Q: The target is the 10 kDa chaperonin, with this sequence: MKLRPLHDWVVIQRDERPRSLLWTPDKPANTGEVVAVGHQVKEVAVGARIQFNPYAGLDVTANGHTWLFINEAEISVIFD

The starting design is a 66-residue minibinder: SDSGEFSDEDEADARRVLKQMDENFRSGKYSPDDLIDLVASIRSSFDNPRVDELFDEFEAKLLAAQ

A: All structures and binding effects discussed here are predicted by computation rather than measured in a laboratory.

Q: The first step gives the binder glutamine in place of Glu9, in helix 1, and tyrosine in place of Phe46, in helix 2. What happens?

A: Predicted binding is improved, and this becomes the parent sequence. Phe46 rested on target Val60, whereas tyrosine lies against target Thr61 and Ala62 and hydrogen-bonds to the Thr61 backbone. Position 9 has no lasting contact either way, so tyrosine is the likelier contributor, though neither replacement is tested alone.

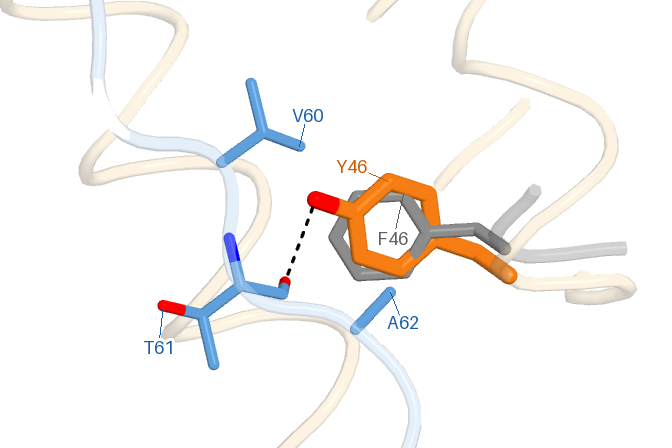
Tyrosine in place of Phe46 near target Val60, Thr61 and Ala62, with the old binder overlaid on the new pose, the old side chain gray, the new one orange and target residues blue. Throughout, dashed lines are the polar contacts of just the one model drawn; the text goes by what most predictions agree on, which may be fewer bonds.

Q: What about phenylalanine in place of loop residue Lys29, glutamate in place of helix 2's Asp34 and isoleucine in place of Tyr46?

A: Predicted binding is much weaker, with no reliable bound structure. Lys29 only grazed the target. Isoleucine cannot supply Tyr46's hydrogen bond, and glutamate keeps a negative charge near target Asp8, but their effects cannot be separated.

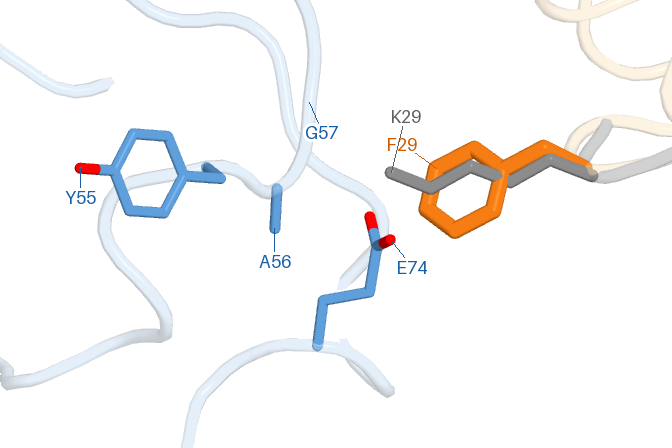
Phenylalanine in place of Lys29, overlaid on the parent's pose near target Tyr55, Ala56, Gly57 and Glu74.

Q: And leucine in place of loop residue Tyr30, histidine in place of Asp34 and methionine in place of helix 2's Ser44?

A: The combination is computed to be unfavorable and is dropped. Tyr30 touched target Trp9 and Leu58 and hydrogen-bonded to target Glu74 and the Gly57 backbone; leucine retains only Trp9. His34 keeps the backbone hydrogen bond to target Trp9, and position 44 stays unengaged. No single cause is established.

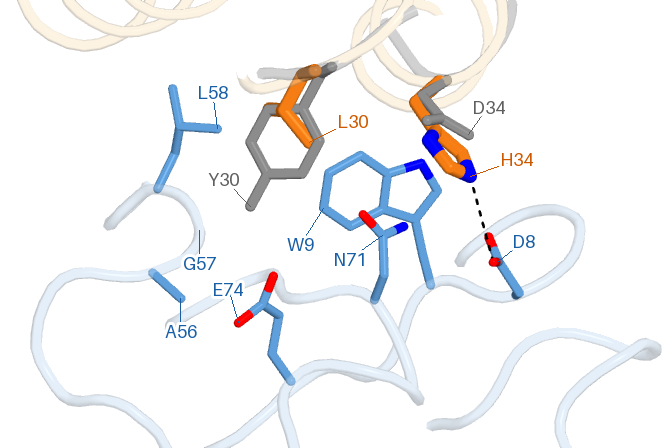
Leucine in place of Tyr30 and histidine in place of Asp34, near target Asp8, Trp9, Gly57, Leu58 and Glu74.

Q: Next come asparagine in place of helix 1's Asp13, phenylalanine in place of Asp34 and glutamate in place of helix 2's Ser41.

A: Predicted binding is sharply reduced, leaving the binder's placement uncertain. Asp13 lay against target Thr61, while Ser41 sat on target Pro5 and hydrogen-bonded to the Leu6 backbone. Glutamate may be too long for such a close approach, though the other replacements could also matter.

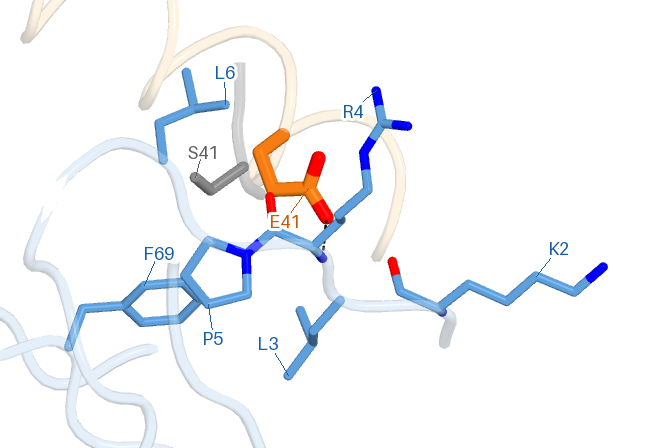
Glutamate in place of Ser41, near target Arg4, Pro5, Leu6 and Phe69.

Q: What does glutamate in place of Leu38, in helix 2, do alone?

A: It is computed to be strongly unfavorable, and no dependable complex emerges. Leu38 nestles among target Trp9, Leu58 and Phe69. Burying a charge in this hydrophobic patch probably means shedding water with little compensation.

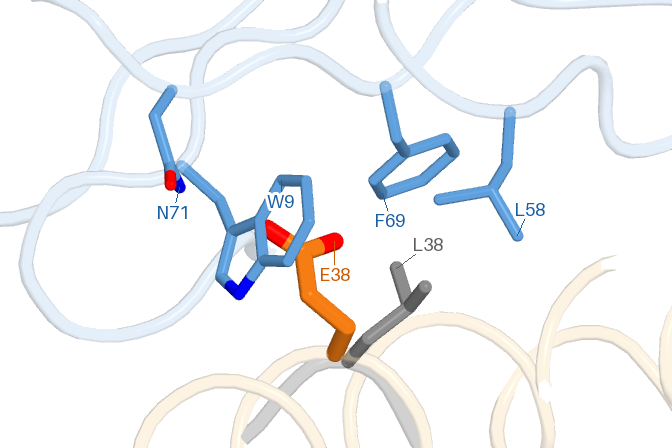
Glutamate in place of Leu38, overlaid on the parent's pose near target Trp9, Leu58 and Phe69.

Q: And glycine in place of Ser45, further along that helix?

A: Predicted binding is far weaker, without a trustworthy pose. Ser45 hydrogen-bonded through its backbone to target Asn63. Glycine could do that too, so the contact does not explain the loss; its flexibility may loosen the helix.

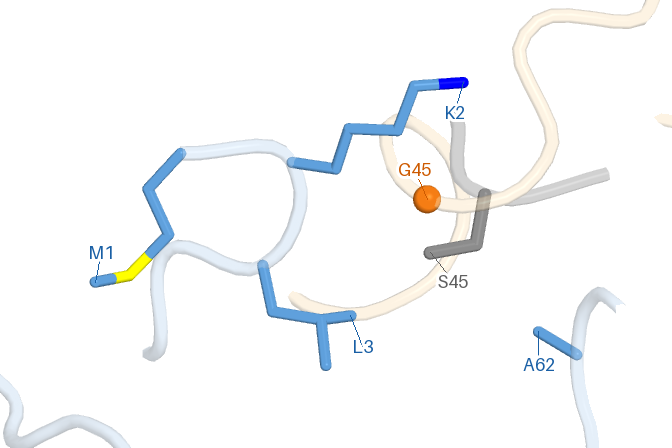
Glycine in place of Ser45, near target Met1, Lys2, Leu3 and Ala62.

Q: What follows from isoleucine in place of Asp13, proline in place of Leu38 and leucine in place of helix 2's Ala40?

A: Predicted binding is greatly reduced, with no convincing placement. Asp13 touched target Thr61, and Ala40 only brushed target Leu6. Proline is the main suspect, since it removes leucine's hydrophobic reach and tends to break helices.

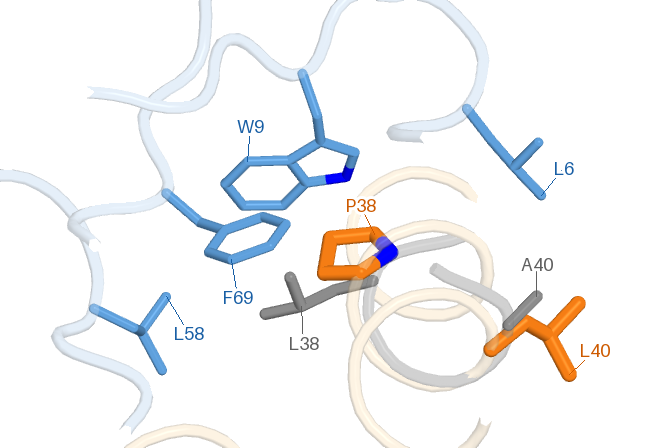
Proline in place of Leu38 and leucine in place of Ala40, overlaid on the parent's pose near target Leu6, Trp9, Leu58 and Phe69.

Q: Consider lysine in place of helix 1's Gln20, phenylalanine in place of Tyr30 and leucine in place of Ala40.

A: This step is computed to be highly unfavorable, and the bound arrangement is unresolved. Lysine brings a charge where Gln20 met hydrophobic target Leu58, phenylalanine lacks Tyr30's hydroxyl, and leucine adds bulk near target Leu6. Any might contribute.

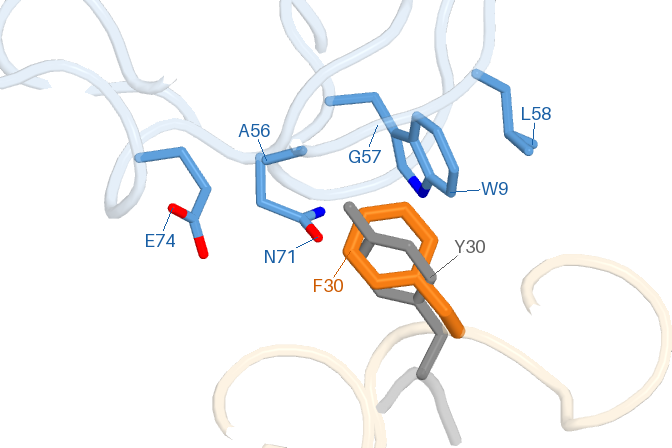
Phenylalanine in place of Tyr30, near target Trp9, Gly57, Leu58 and Glu74.

Q: What about phenylalanine in place of Tyr30 by itself?

A: Predicted binding is again much weaker, with no reliable pose, so this replacement suffices for a large loss. In this parent sequence, a bulky ring beside target Gly57 and Glu74 may be tolerated only if it can hydrogen-bond to them.

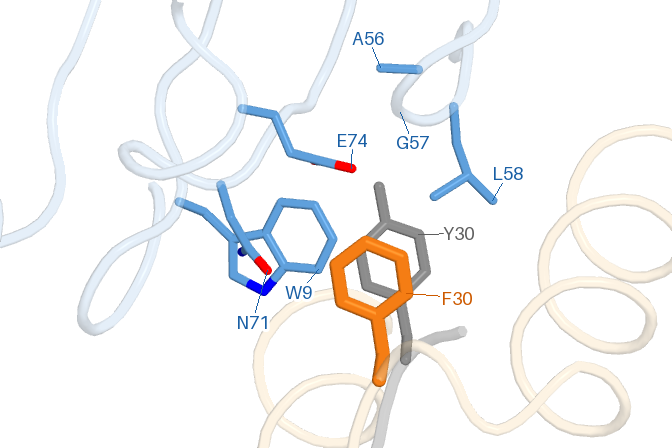
Phenylalanine in place of Tyr30, overlaid on the parent's pose near target Trp9, Gly57, Leu58 and Glu74.

Q: And tyrosine in place of helix 1's Met21, valine in place of helix 2's Asp37 and arginine in place of Ala40?

A: Together they are computed to be very unfavorable, yielding no credible complex. Met21 rested on target Leu58, and Asp37 lay along target Leu6 and His7, hydrogen-bonding to the histidine. Valine cannot make that bond, and the larger tyrosine and arginine may crowd the interface.

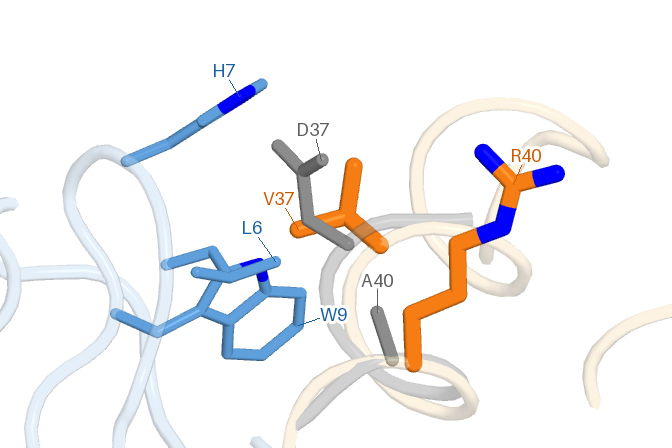
Valine in place of Asp37 and arginine in place of Ala40, near target Leu6, His7 and Trp9.

Q: How do glutamate in place of Asp13, alanine in place of Gln20 and asparagine in place of Asp37 fare?

A: Predicted binding is heavily reduced, and the binder's position is unclear. Alanine offers target Leu58 less surface, and asparagine removes the charge beside target His7, but the old contacts do not readily explain so large a loss.

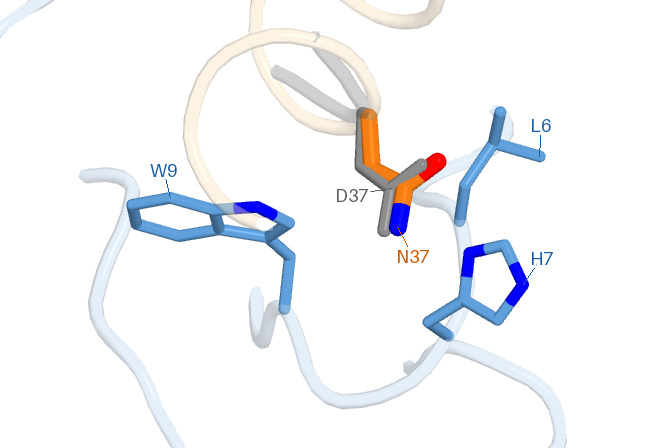
Asparagine in place of Asp37, overlaid on the parent's pose near target Leu6, His7 and Trp9.

Q: Now take glutamate in place of helix 1's Gly4, asparagine in place of Gln20 and leucine in place of Ser45.

A: Predicted binding is stronger, making this the parent sequence. Leu45 keeps the backbone hydrogen bond to target Asn63 and adds contact with target Leu3, Ala62 and Trp67. Position 4 stays unengaged, Asn20 only skims target Leu58, and binder Val17 leaves that residue. Filling the hydrophobic site at 45 plausibly outweighs those losses, though that replacement is not isolated.

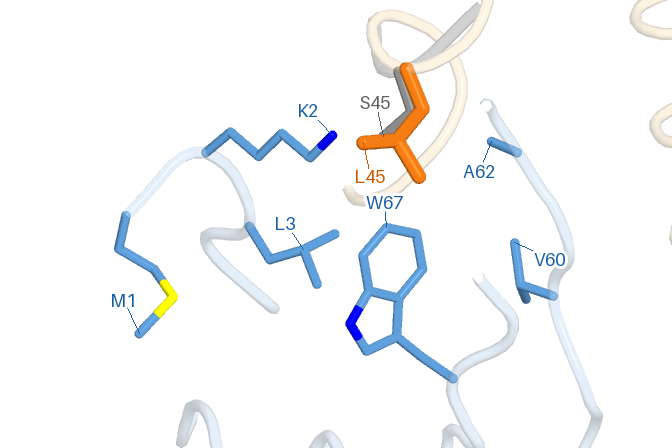
Leucine in place of Ser45, near target Leu3, Val60, Ala62 and Trp67.

Q: What about lysine in place of helix 1's Asp10, methionine in place of Leu38 and arginine in place of Leu45?

A: The set is computed to be severely unfavorable, without a dependable pose. Asp10 hardly reached target Asn63, but both leucines occupied hydrophobic sites. Arginine brings charge into one, and methionine may fit the other less well.

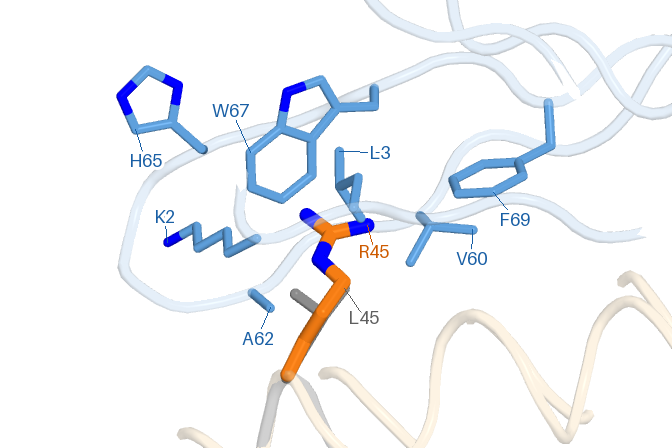
Arginine in place of Leu45, overlaid on the parent's pose near target Leu3, Ala62 and Trp67.

Q: And glutamate in place of helix 1's Ser7, with glutamate in place of Asp37?

A: Predicted binding is reduced, so neither is kept. Position 7 has no lasting contact either way. Glu37 still touches target His7 but loses the hydrogen bond and sits near negatively charged target Asp8, while binder Asp34 loses its bond to target Trp9. The shorter aspartate seems better suited here.

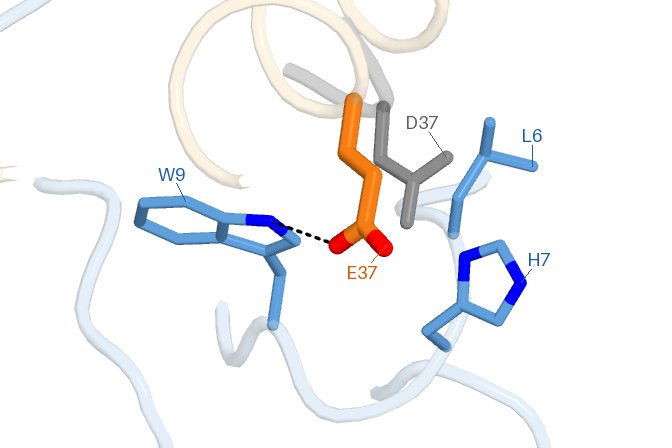
Glutamate in place of Asp37, near target Leu6, His7 and Trp9.

Q: What does phenylalanine in place of Lys29 do alone?

A: Predicted binding is essentially unchanged, and the parent sequence stands. A hydrogen bond to the backbone of target Tyr55 gives way to contact with target Glu74, apparently an even trade. This suggests that the earlier loss involving this replacement came from its companions.

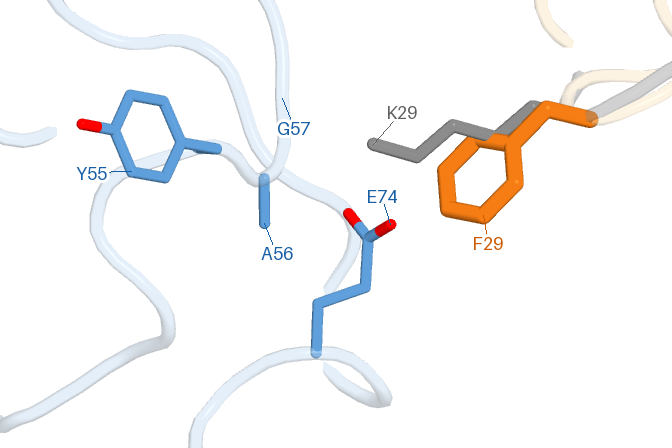
Phenylalanine in place of Lys29, near target Tyr55, Ala56, Gly57 and Glu74.

Q: Next are serine in place of Asp13, tyrosine in place of Asp34 and isoleucine in place of Leu38.

A: Predicted binding is far weaker, and the binder shifts. Ser13 gains a hydrogen bond to the backbone of target Thr61, but Tyr34 trades the bond to target Trp9 for contact with His7. Ile38 loses the hydrophobic patch, and binder Tyr30 leaves target Gly57 and Leu58. Leucine's shape may matter at 38, although the shift could stem from the other replacements.

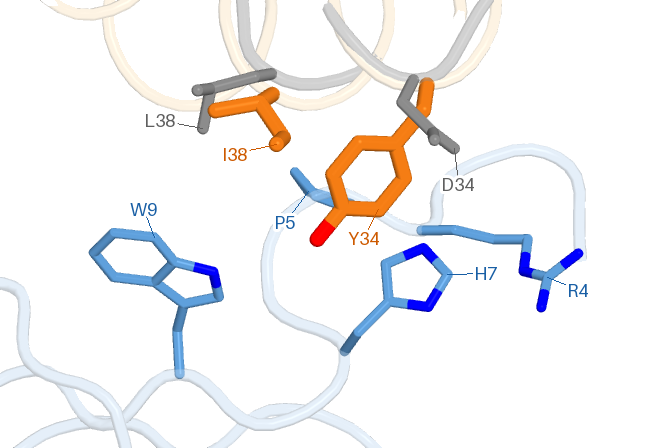
Tyrosine in place of Asp34 and isoleucine in place of Leu38, with the old binder overlaid on the new pose near target Arg4, Pro5, His7 and Trp9.

Q: What about alanine in place of Asp10, lysine in place of helix 1's Asn24 and glutamine in place of Asp34?

A: This step is computed to be favorable and supplies the new parent sequence. Ala10 gives up only a marginal contact. Where Asn24 grazed target Leu58, lysine lies against it and takes over binder Lys29's hydrogen bond to the backbone of target Tyr55. Gln34 removes the like charge near target Asp8, keeps the backbone bond to Trp9 and hydrogen-bonds to target Asn71. Either Lys24 or Gln34 could explain the gain.

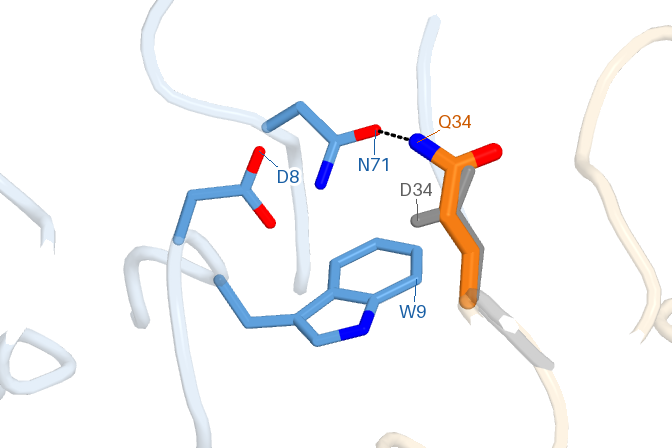
Glutamine in place of Asp34, near target Asp8, Trp9 and Asn71.

Q: And proline in place of Leu45?

A: Predicted binding is drastically reduced, with no reliable complex. Leucine reached target Leu3, Ala62 and Trp67. Proline is shorter and lacks a backbone NH, so it probably both underfills that site and distorts the helix.

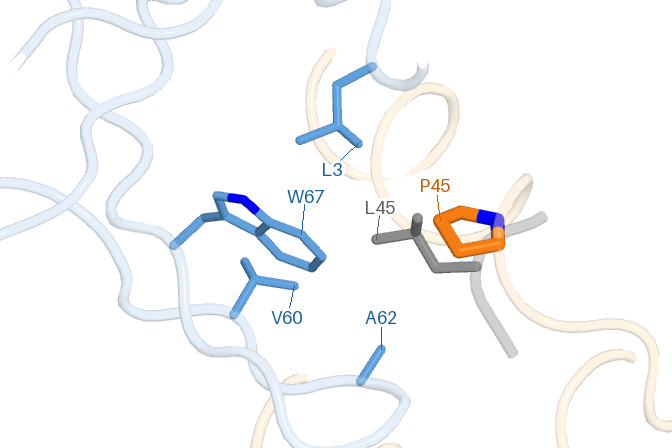
Proline in place of Leu45, overlaid on the parent's pose near target Leu3, Val60, Ala62 and Trp67.

Q: What does leucine in place of Tyr30 do alone?

A: Predicted binding is improved, and the replacement is kept. Leucine touches only target Gly57, giving up tyrosine's hydrogen bonds and wider contact. However, binder Lys24 now hydrogen-bonds to the Gly57 backbone, Asp37 hydrogen-bonds to target Trp9, and Gln34 rests on Trp9 instead of bonding to it. The smaller side chain may let these neighbors settle. The earlier, unfavorable step with Leu30 lacked Lys24 and Gln34 and carried other replacements, so context probably matters.

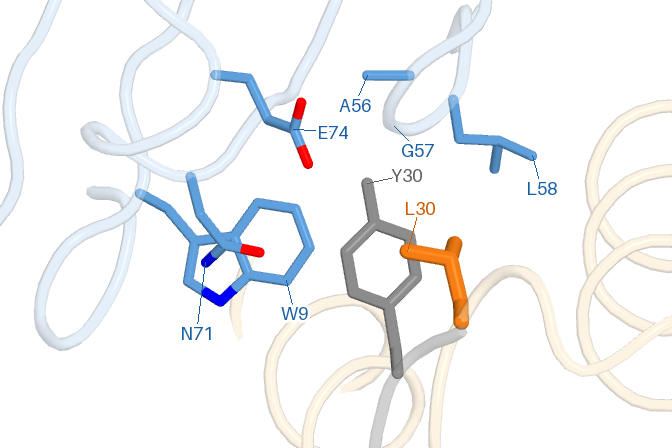
Leucine in place of Tyr30, near target Trp9, Gly57, Leu58 and Glu74.

Q: Which design is best overall?

A: The one just described, with a confidently modelled interface and predicted binding far stronger than the starting design's. It carries Glu4, Gln9, Ala10, Asn20, Lys24, Leu30, Gln34, Leu45 and Tyr46.

Its sequence is: SDSEEFSDQAEADARRVLKNMDEKFRSGKLSPDQLIDLVASIRSLYDNPRVDELFDEFEAKLLAAQ

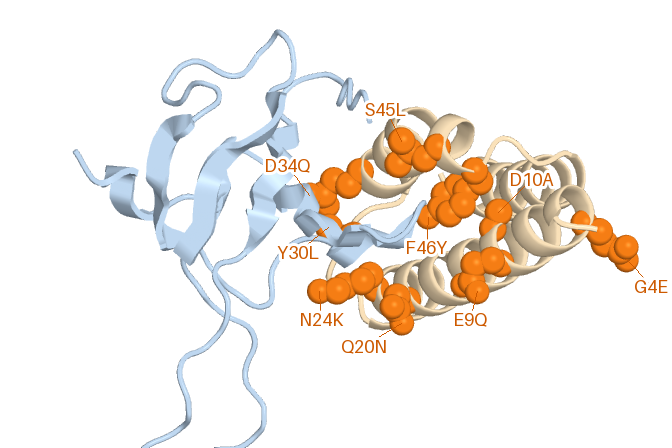
The whole final complex, with the target pale blue, the binder pale orange and side chains that differ from the start as orange spheres.

Q: What does this target want from a binder?

A: The predictions favor a hydrophobic face on helix 2: Leu38 against target Trp9, Leu58 and Phe69, Ile42 against target Val60 and Phe69, and Leu45 against target Met1, Leu3 and Ala62. From helix 1, Val17 and Met21 cover target Val60 and Leu58.

Around that core, they favor polar side chains of suitable reach: Lys24 for the target's Tyr55 and Gly57 backbone, neutral Gln34 for its Asn71, short Asp37 for its His7 and Trp9, small Ser41 for its Leu6 backbone, and Tyr46 for its Thr61 backbone. Several of these preferences rest on combined replacements. With Lys24 and Gln34 present, leucine is preferred to tyrosine at 30.

The predictions argue against charge at 38, glycine or proline at 45, and phenylalanine at 30 in the setting tested. Less certainly, they disfavor other departures from Leu38 or Asp37, arginine at 45, and negative charge close to target Asp8.